# Shaping a nanobody against a spore coat protein U/FanG domain

Let us begin with a tryptophan. It sat beside a methionine on a helical stretch of our target, a spore coat protein U/FanG domain-containing protein, with loops rich in glycine and polar residues nearby.

Here is the target sequence: MVSAPPRRRRGWALALLACALAHASDGRAETVTQVLTVRAAITPGCWFGTSRTPLLSLGTIDFGTVPRLDKDVKTKSSVGAGTIVMTCTPGTQFRVDINDGSNTSGMLMWYSGRQLKHAASGNVLKYDLYRDSGYSQRWGTGGEGVQMTATGGPVELPVYAKLQSTTTQPTPGVYTDDLIVTVYY

And here is the starting nanobody: QVQLVETGGGLVQPGGSLRLSCTASGFTLEDFRMHWVRQAPGKGLEWLSSIGNVGVTTSYADSVKGRFTISRDNAKNTLYLQMNSLQPDDTAVYFCARRGSGSSEKGKVYWGQGTQVTVSS

A model of the two together, with the target as the first chain:
């Protein structure tokens, strides 16, 4: 039982019957109709990069050449060089976590930061990553992650990095760490 | 608030095995890398193993490498240490540990009361 009241069709049917007595000679045009439903479902999603250019690599944050490490060295990422670019479906709540890196061997359990490693010597330098330009809010996991609600456009999340000074002159060489960025949504 | 409870210790003969558990409450285990440490009678703390927040990255002290395996079940908020080929020098109180969170807890470590492991013939 359909509850749709086709008022215009009933009025037209009565008027057509009155007029159809004048149309009795017409060939009957028959019609077959069916309803086609068109639907789409939109699902939440997040990806690195823009909706037009997904980012396959976040690049490298580089402290540069550091001839003496008697003071902390600060740097800030840029797009293609460590800045995290996120695009998510509008209204999606997401959290961006950065792990502790790959150089955790011999790490003191009270140390909350990260280490760069010179592969040939095994020597390490202490550094960390921050969510803020004041270098005060560590960028880590969970409560140390960045949580946001998406507006639908690309969001650029700069990473602030600080290389800690040393009391002993470090062994010359290149020191690196590899990090995993994870988005939860 | 933050609580860690170690279990699974006991007496075992040399060459035996034990599996330690660490149940976390008051925080989400997945948010933190976790550690196992031990303290032998009359000695300081010895770091044994660490595991990253999702379990991909692990590290071990040379003294236990190849014999001990750290693992985690984040769904159960539980950390594990499988200990094989136990020897008398493995006799100690075993603790799981978590670092402090945020700038207000810099340098802080959380751990439980520990579980006693005794390896003797």
């Amino acid at each position: 039982m359909v509850s749709a009241p086709p008022r215009r069709r009933r009025g037209w049917a009565l008027a057509l019957l009155a007029c159809a007595l004048a149309h009795a000679s017409d060939g009957r045009a028959e019609t077959v109709t069916q309803v086609l439903t068109v639907r789409a479902a939109i699902t939440p999603g997040c990806w690195f990069g823009t909706s037009r250019t997904p980012l396959l690599s976040l690049g490298t944050i580089d402290f540069g050449t550091v001839p003496r490490l008697d003071k902390d060295v600060k740097t800030k990422s840029s797009v293609g060089a460590g800045t995290i670019v996120m695009t998510c479906t509008p209204g999606t709540q997401f959290r961006v976590d950065i792990n502790d890196g790959s150089n955790t061997s011999g790490m003191l359990m009270w140390y909350s930061g990260r280490q760069l490693k010179h592969a040939a010597s095994g020597n390490v330098l202490k550094y960390d990553l921050y969510r803020d330009s004041g270098y005060s809010q560590r960028w880590g996991t969970g409560g140390e992650g960045v949580q946001m609600t998406a507006t639908g456009g690309p969001v650029e999340l700069p990473v602030y990095a600080k290389l800690q000074s040393t009391t002993t002159q470090p062994t010359p060489g290149v020191y690196t760490d590899d990090l995993i960025v994870t988005v939860y949504y | 608030q933050v609580q860690l409870v170690e279990t699974g210790g006991g007496l075992v003969q040399p060459g035996g095995s034990l599996r330690l558990s660490c149940t976390a409450s008051g925080f989400t285990l997945e948010d933190f890398r976790m550690h196992w440490v031990r303290q032998a009678p009359g000695k300081g703390l010895e770091w044994l193993s660490s595991i990253g927040n999702v379990g991909v990255t692990t590290s071990y002290a040379d003294s236990v490498k190849g014999r001990f395996t750290i693992s985690r079940d984040n769904a159960k908020n539980t950390l594990y240490l499988q200990m094989n080929s136990l020897q008398p020098d493995d006799t100690a109180v075993y603790f799981c540990a978590r670092r402090g969170s945020g700038s207000s807890e810099k340098g802080k470590v959380y751990w439980g009361q520990g579980t006693q492991v005794t390896v003797s013939s």

Every structure here was computed, and every binding outcome was predicted from those models rather than measured. Numbering runs sequentially along each chain, without an antibody scheme. Each design was made from the running best and compared with it, and every change belonged to the binder, in its recognition loops CDR1, CDR2 and CDR3.

## E30Y, S101N and G102R

The first design combined E30Y in CDR1 with S101N and G102R in CDR3. The starting nanobody had no reliable placement on the target, so the old residues had no contacts we could trust. Predicted binding was weaker. The variant could not be placed either, leaving the loss unexplained.

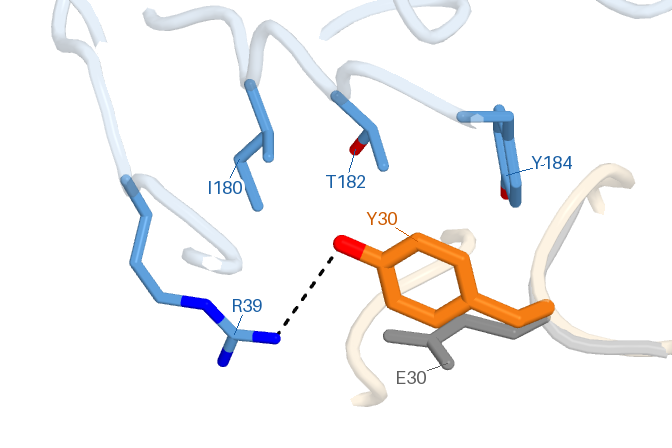
E30Y near target Ile180, Thr182 and Tyr184, with the old binder laid onto the new pose, the old side chain gray, the new one orange and target residues blue. Here and below, any dashes link polar atoms that lie close in one sampled model; only those that persist from model to model count as bonds in the text.

## D31T, S59Y and R99Y

Next, D31T, S59Y and R99Y altered all three loops, removing two charges whose partners were unknown. This design underperformed the start in silico. Its position remained uncertain, and no single change could be blamed.

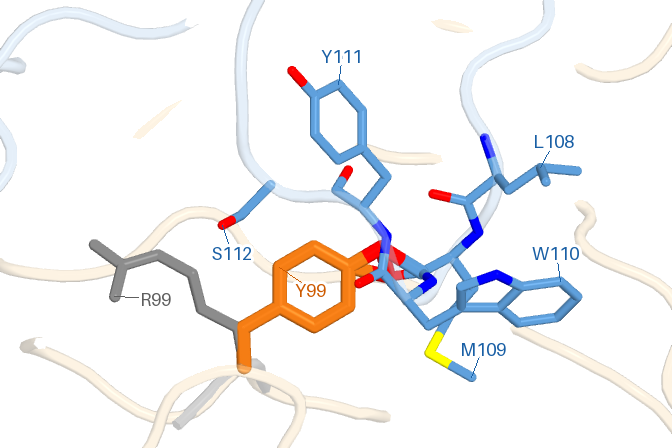
R99Y near target Met109, Trp110 and Tyr111, with the old binder laid onto the new pose.

## R33Q

R33Q replaced a CDR1 arginine, still without a known partner, with a shorter, neutral glutamine. The change was predicted to be harmful, and no dependable model showed why.

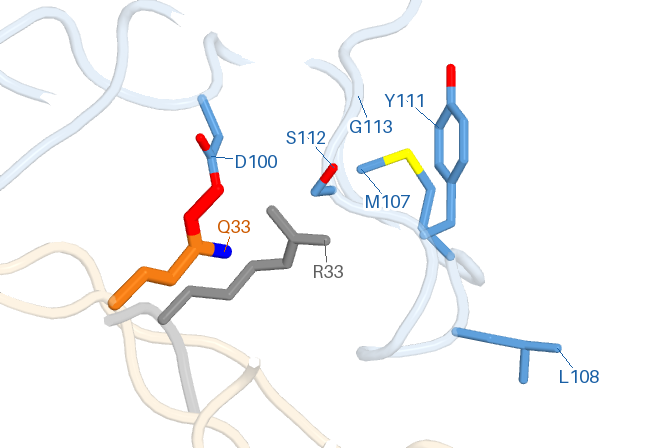
R33Q beside target Asp100, Met107 and Tyr111.

## R33L, G102Q and V109G

The same arginine became hydrophobic in R33L, joined by G102Q and V109G in CDR3. By the score, this design was inferior to the start. Moving a glycine along CDR3 may have altered its flexibility, but there were no reliable contacts to consult.

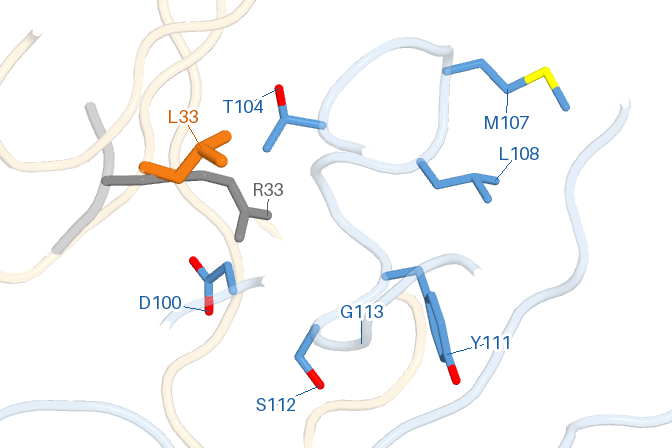
R33L with target Asp100, Thr104 and Tyr111.

## N53Q, R99E and S101Y

Here N53Q lengthened a CDR2 amide, while in CDR3 R99E reversed a charge and S101Y added a ring. The combination gave weaker predicted binding. With neither complex well defined, the cause stayed open, and the start remained the running best.

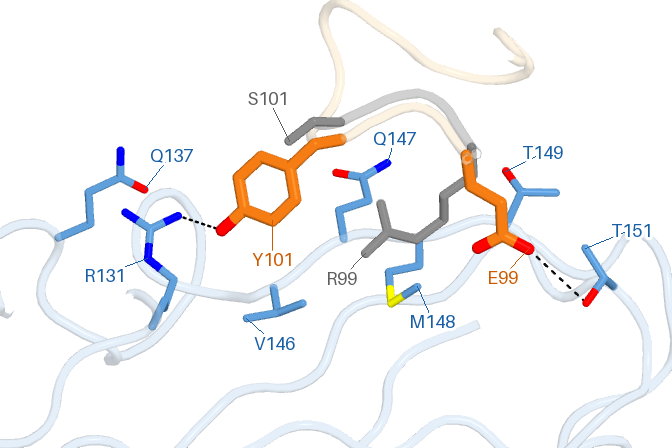
R99E and S101Y near target Arg131, Gln137 and Met148, with the old binder laid onto the new pose.

## K108V

K108V exchanged a long, charged CDR3 lysine, its contacts unknown, for a compact valine. This design outperformed the start in silico and became the running best.

Now the nanobody had a credible placement, although its Val108 only grazed target Trp110. So light a touch hardly explained the gain. Perhaps losing the charge, or stiffening the loop with a branched side chain, helped neighbouring residues settle.

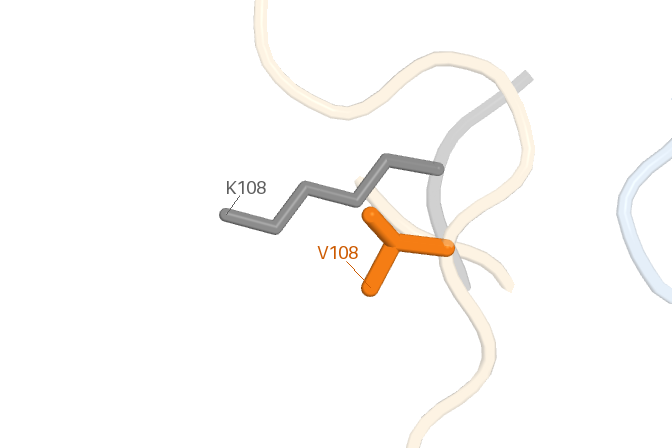
K108V, with no target residue near enough to be drawn.

## R33Q alongside Val108

R33Q returned in this new setting, where binder Arg33 formed a salt bridge with target Asp100 and a hydrogen bond to the backbone of target Tyr111. The result was inferior by the score. The placement became uncertain again, plausibly because this arrangement relied on the arginine's charge and reach.

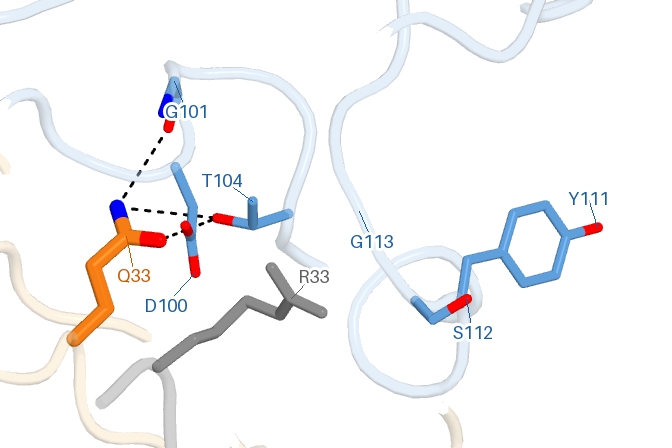
R33Q among target Asp100, Gly101, Thr104 and Tyr111.

## V109I

V109I added one carbon to the CDR3 valine that rested against target Met109 and Trp110. Predicted binding was far weaker, and the binder could no longer be positioned reliably. The hydrophobic fit may have left little spare room in that orientation.

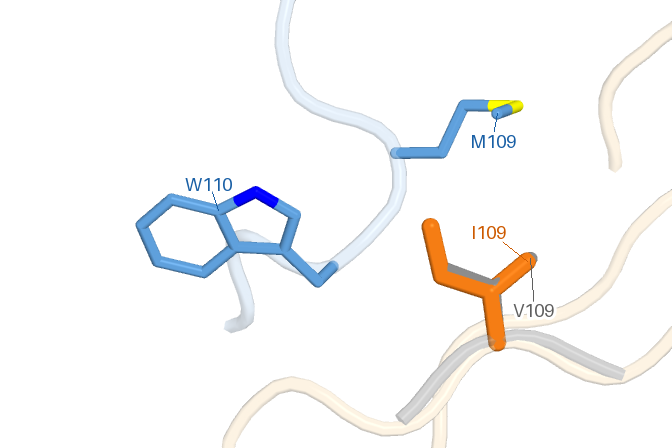
V109I against target Met109 and Trp110, with the variant laid onto the earlier design's pose.

## R33Q, G52E and V109I

Now consider R33Q and V109I together with G52E in CDR2. Binder Arg33 held target Asp100 and Tyr111, binder Val109 lay against the target helix, and binder Gly52 had no lasting contact. This design was far superior by the score, and all three changes were carried forward.

The nanobody shifted. Its Gln33 hydrogen-bonded to the target's Gly101 backbone and to Thr104, also packing against that threonine. Binder Glu52 leaned on target Ile180, and binder Ile109 on target Trp110. The framework joined in, its Leu45 meeting target Trp110 and its Trp47 covering target Ser105 and Met109. Binder Arg99 lost a salt bridge to target Glu144 but escaped the like charge of target Arg138.

Notice that two of these changes had been unfavorable alone. They probably suited the new orientation better than the old, but G52E was never tested alone, so the credit belonged to the combination.

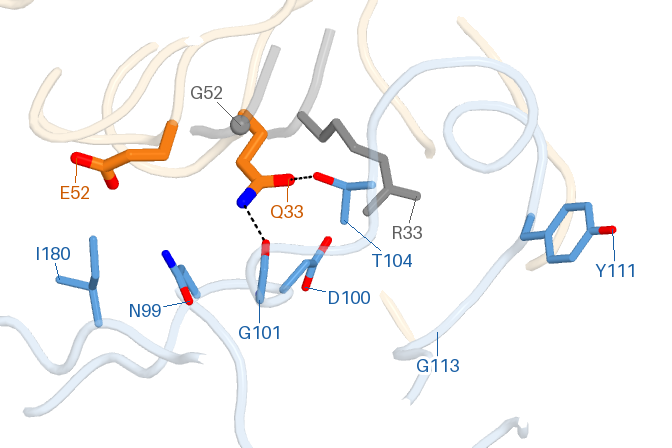
R33Q and G52E with target Asp100, Gly101, Thr104 and Ile180.

## D31N, G102N and I109T

Then came D31N, G102N and I109T. Binder Asp31 formed a salt bridge with target Arg95, sat near the like-charged target Asp97 and made a backbone hydrogen bond to target Thr141. The binder's Gly102 backbone bonded to target Glu144, and its Ile109 touched target Trp110.

The set was predicted to be very harmful, and no trustworthy complex emerged. A lost charge pair, a less flexible loop or a polar group against the tryptophan could each have contributed.

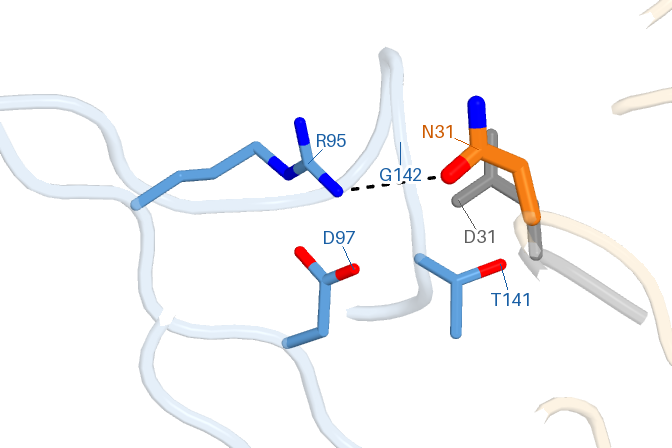
D31N beside target Arg95, Asp97, Thr141 and Gly142.

## E52N, V56D and I109V

E52N and V56D altered two CDR2 residues that respectively pressed on and brushed target Ile180, while I109V trimmed the side chain on target Trp110. In silico, this design greatly underperformed the running best. Its placement was unreliable, possibly because it thinned the packing at two hydrophobic spots and put a short, charged aspartate beside one.

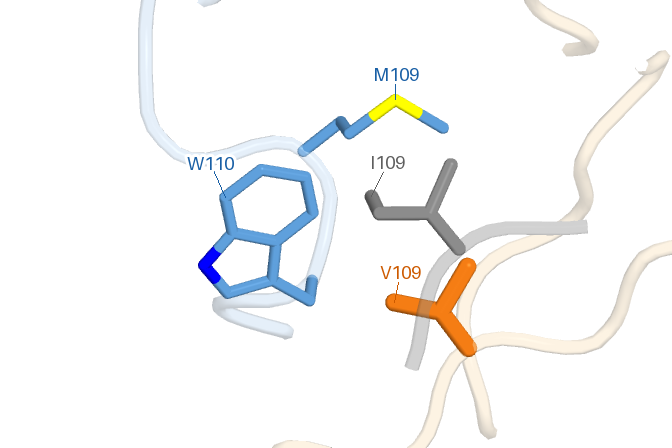
I109V next to target Met109 and Trp110.

## N53T

N53T replaced a CDR2 asparagine that only skimmed target Asn99 and Thr141. Predicted binding came out much weaker.

Binder Thr53 still skimmed target Asn99, and binder Glu52 gained a hydrogen bond to that residue. However, hydrogen bonds vanished between binder Glu30 and target Tyr184, and between the binder's Ser103 backbone and target Glu144. Threonine's branching may have disturbed the loop, with effects well beyond its own contacts.

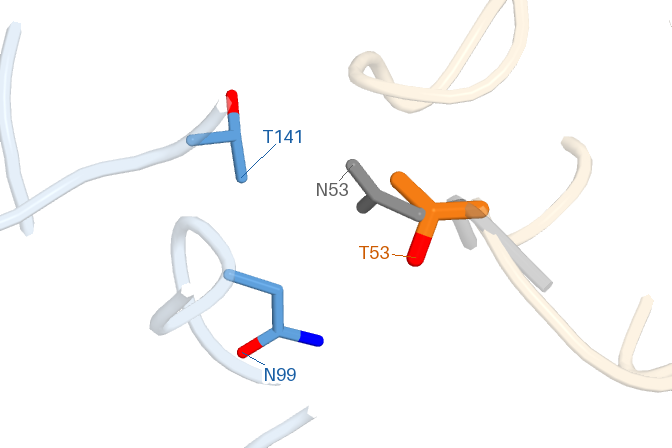
N53T with target Asn99 and Thr141.

## Q33R, E52Q and V108K

Q33R and V108K restored two starting residues, and E52Q removed a negative charge. Binder Gln33 had engaged target Gly101 and Thr104, binder Glu52 had touched target Ile180, and binder Val108 by now had no steady partner. The design was inferior by the score.

In a shifted pose, binder Arg33 regained its bonds to target Asp100 and Tyr111. The binder's Gln52 and Asn53 also reached target Asp100, while its Lys108 stayed free. But binder Glu30 lost target Tyr184, and binder Asp31 lost target Arg95. The new contacts apparently did not repay those losses.

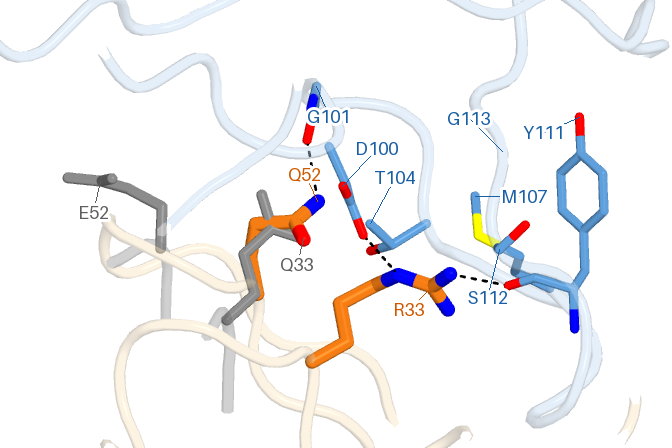
Q33R and E52Q around target Asp100, Gly101, Thr104 and Tyr111.

## R99I

R99I replaced a CDR3 arginine that, on the target, paired with Asp100, hydrogen-bonded to the backbones of Tyr111 and Gly113, and lay against Ser112. This single change was predicted to be severely harmful. The model lost its defined placement, probably because isoleucine could supply neither the charge nor those side-chain hydrogen bonds.

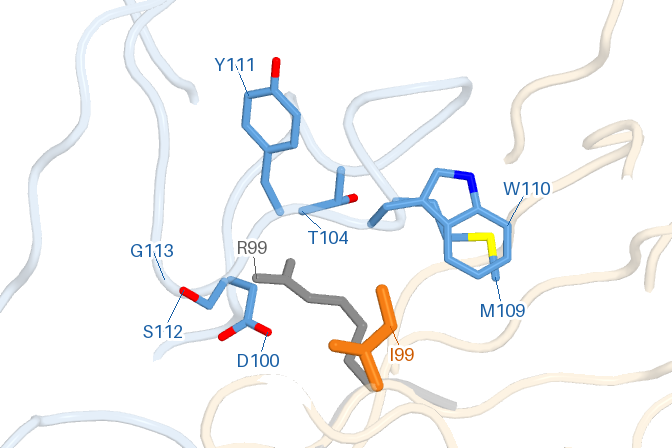
R99I near target Asp100, Tyr111, Ser112 and Gly113, with the variant laid onto the earlier design's pose.

## S50E

S50E put glutamate in place of a CDR2 serine that scarcely reached target Thr104 and Ser105. Predicted binding was stronger, making this the running best.

Binder Glu50 packed against both residues and hydrogen-bonded to the threonine, suggesting that its length closed a gap. As the pose adjusted, binder Gln33 bonded to the target's Asp100 backbone, binder Glu52 bonded to target Asn99, and binder Ile109 reached target Met109. In exchange, the binder's Asp31 lost its salt bridge to target Arg95, and its Gln33 stopped packing against target Thr104.

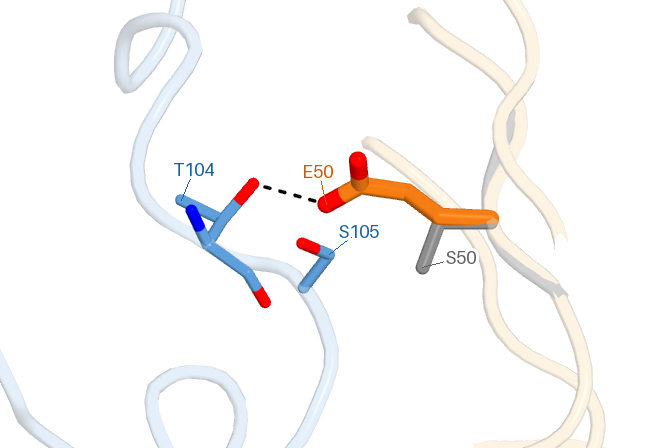
S50E beside target Thr104 and Ser105, with the old binder laid onto the new pose.

## F32I, K106T and I109P

F32I changed a CDR1 residue with no steady target contact. In CDR3, K106T replaced a lysine that grazed target Ser112, and I109P replaced the isoleucine on target Met109 and Trp110. This design fell far below the running best by the score, and its position was unresolved. Proline may have distorted the backbone facing the helix, although its effect was not isolated.

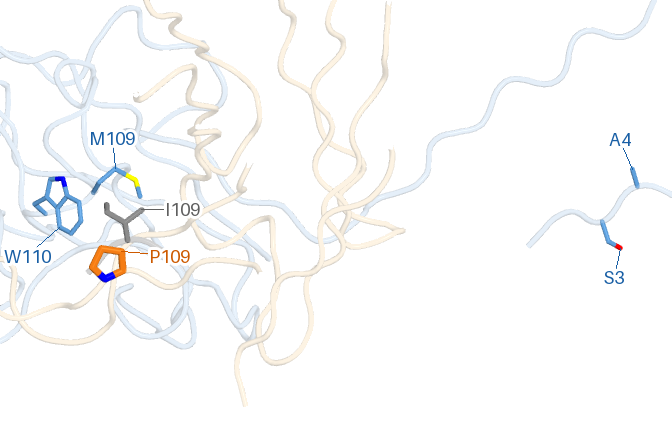
I109P with target Ser3, Ala4, Met109 and Trp110.

## G26R, L29F and V108A

G26R and L29F in CDR1 came with V108A in CDR3, all at positions without persistent target contacts. Together they were predicted to be strongly harmful.

The new residues found no steady partners either, yet the binder moved. Its Asp31 gained target Arg95 and Gly142, while its Glu30 lost target Tyr184 and its Gln33 lost the target's Asp100 backbone. The effect was presumably indirect, through loop shape.

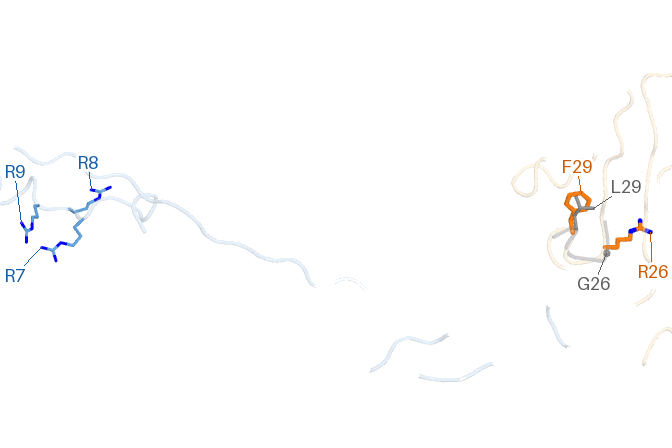
L29F and G26R near target Arg7, Arg8 and Arg9.

## F32W

F32W enlarged the CDR1 aromatic residue that had no regular contact with the target. It was predicted to be harmless, ranking about level, and the running best was kept.

Binder Trp32 also lacked a steady partner. A shift paired binder Asp31 with target Arg95 and binder Ser101 with target Glu144, without evident benefit. Another aromatic ring may simply have supported the loop equally well.

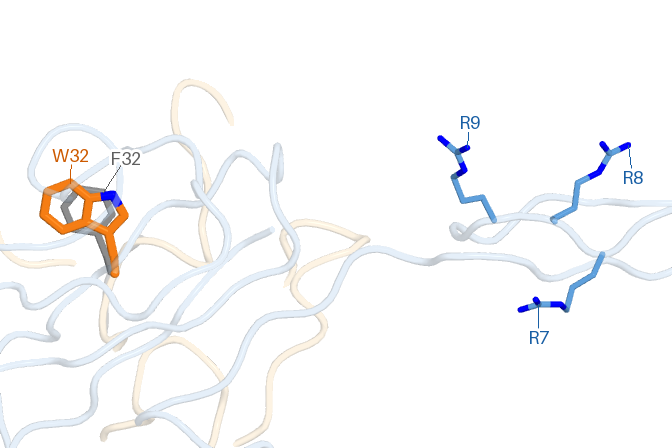
F32W near target Arg7, Arg8 and Arg9.

## R33Q, S50E, G52E, K108V and V109I

The overall best carried these five changes and far outperformed the start in silico, with a confidently modelled interface.

Its sequence was: QVQLVETGGGLVQPGGSLRLSCTASGFTLEDFQMHWVRQAPGKGLEWLSEIENVGVTTSYADSVKGRFTISRDNAKNTLYLQMNSLQPDDTAVYFCARRGSGSSEKGVIYWGQGTQVTVSS

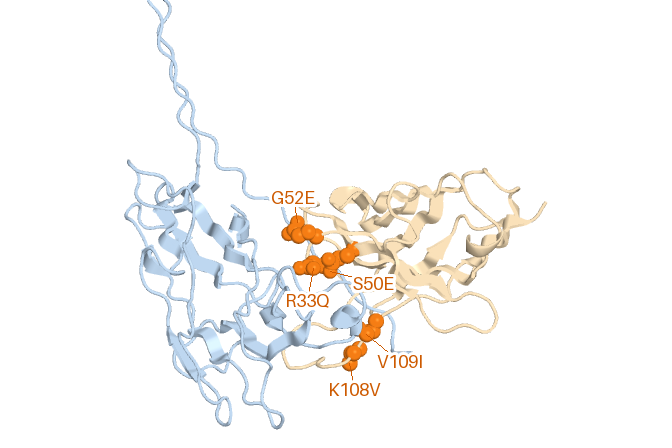
The whole final complex, with the target pale blue, the binder pale orange and side chains that differ from the start as orange spheres.

So what did this target want? First, the predictions favored hydrophobic cover for its Met109 and Trp110. The binder's His35, Val37 and Trp47 met the methionine, its Leu45 met the tryptophan, and its Ile109 spanned both.

Second, they favored long polar side chains along the target's loops. Binder Arg99 bonded to the backbones of target Tyr111 and Gly113, while binder Gln33 and Glu50 shared target Thr104. Toward the strands, binder Glu52 bonded to target Asn99 and joined binder Val56 against target Ile180, and binder Glu30 held target Tyr184.

In the binder, the predictions argued against replacing Arg99 or putting threonine at position 53. Less directly, since these came in groups, they disfavored glycine, threonine or proline at 109 and aspartate at 56. An extra salt bridge did not guarantee a gain, and the binder's Gln33 and Ile109 were favored only when they arrived together with Glu52, in a pose that brought the framework against the target's helix.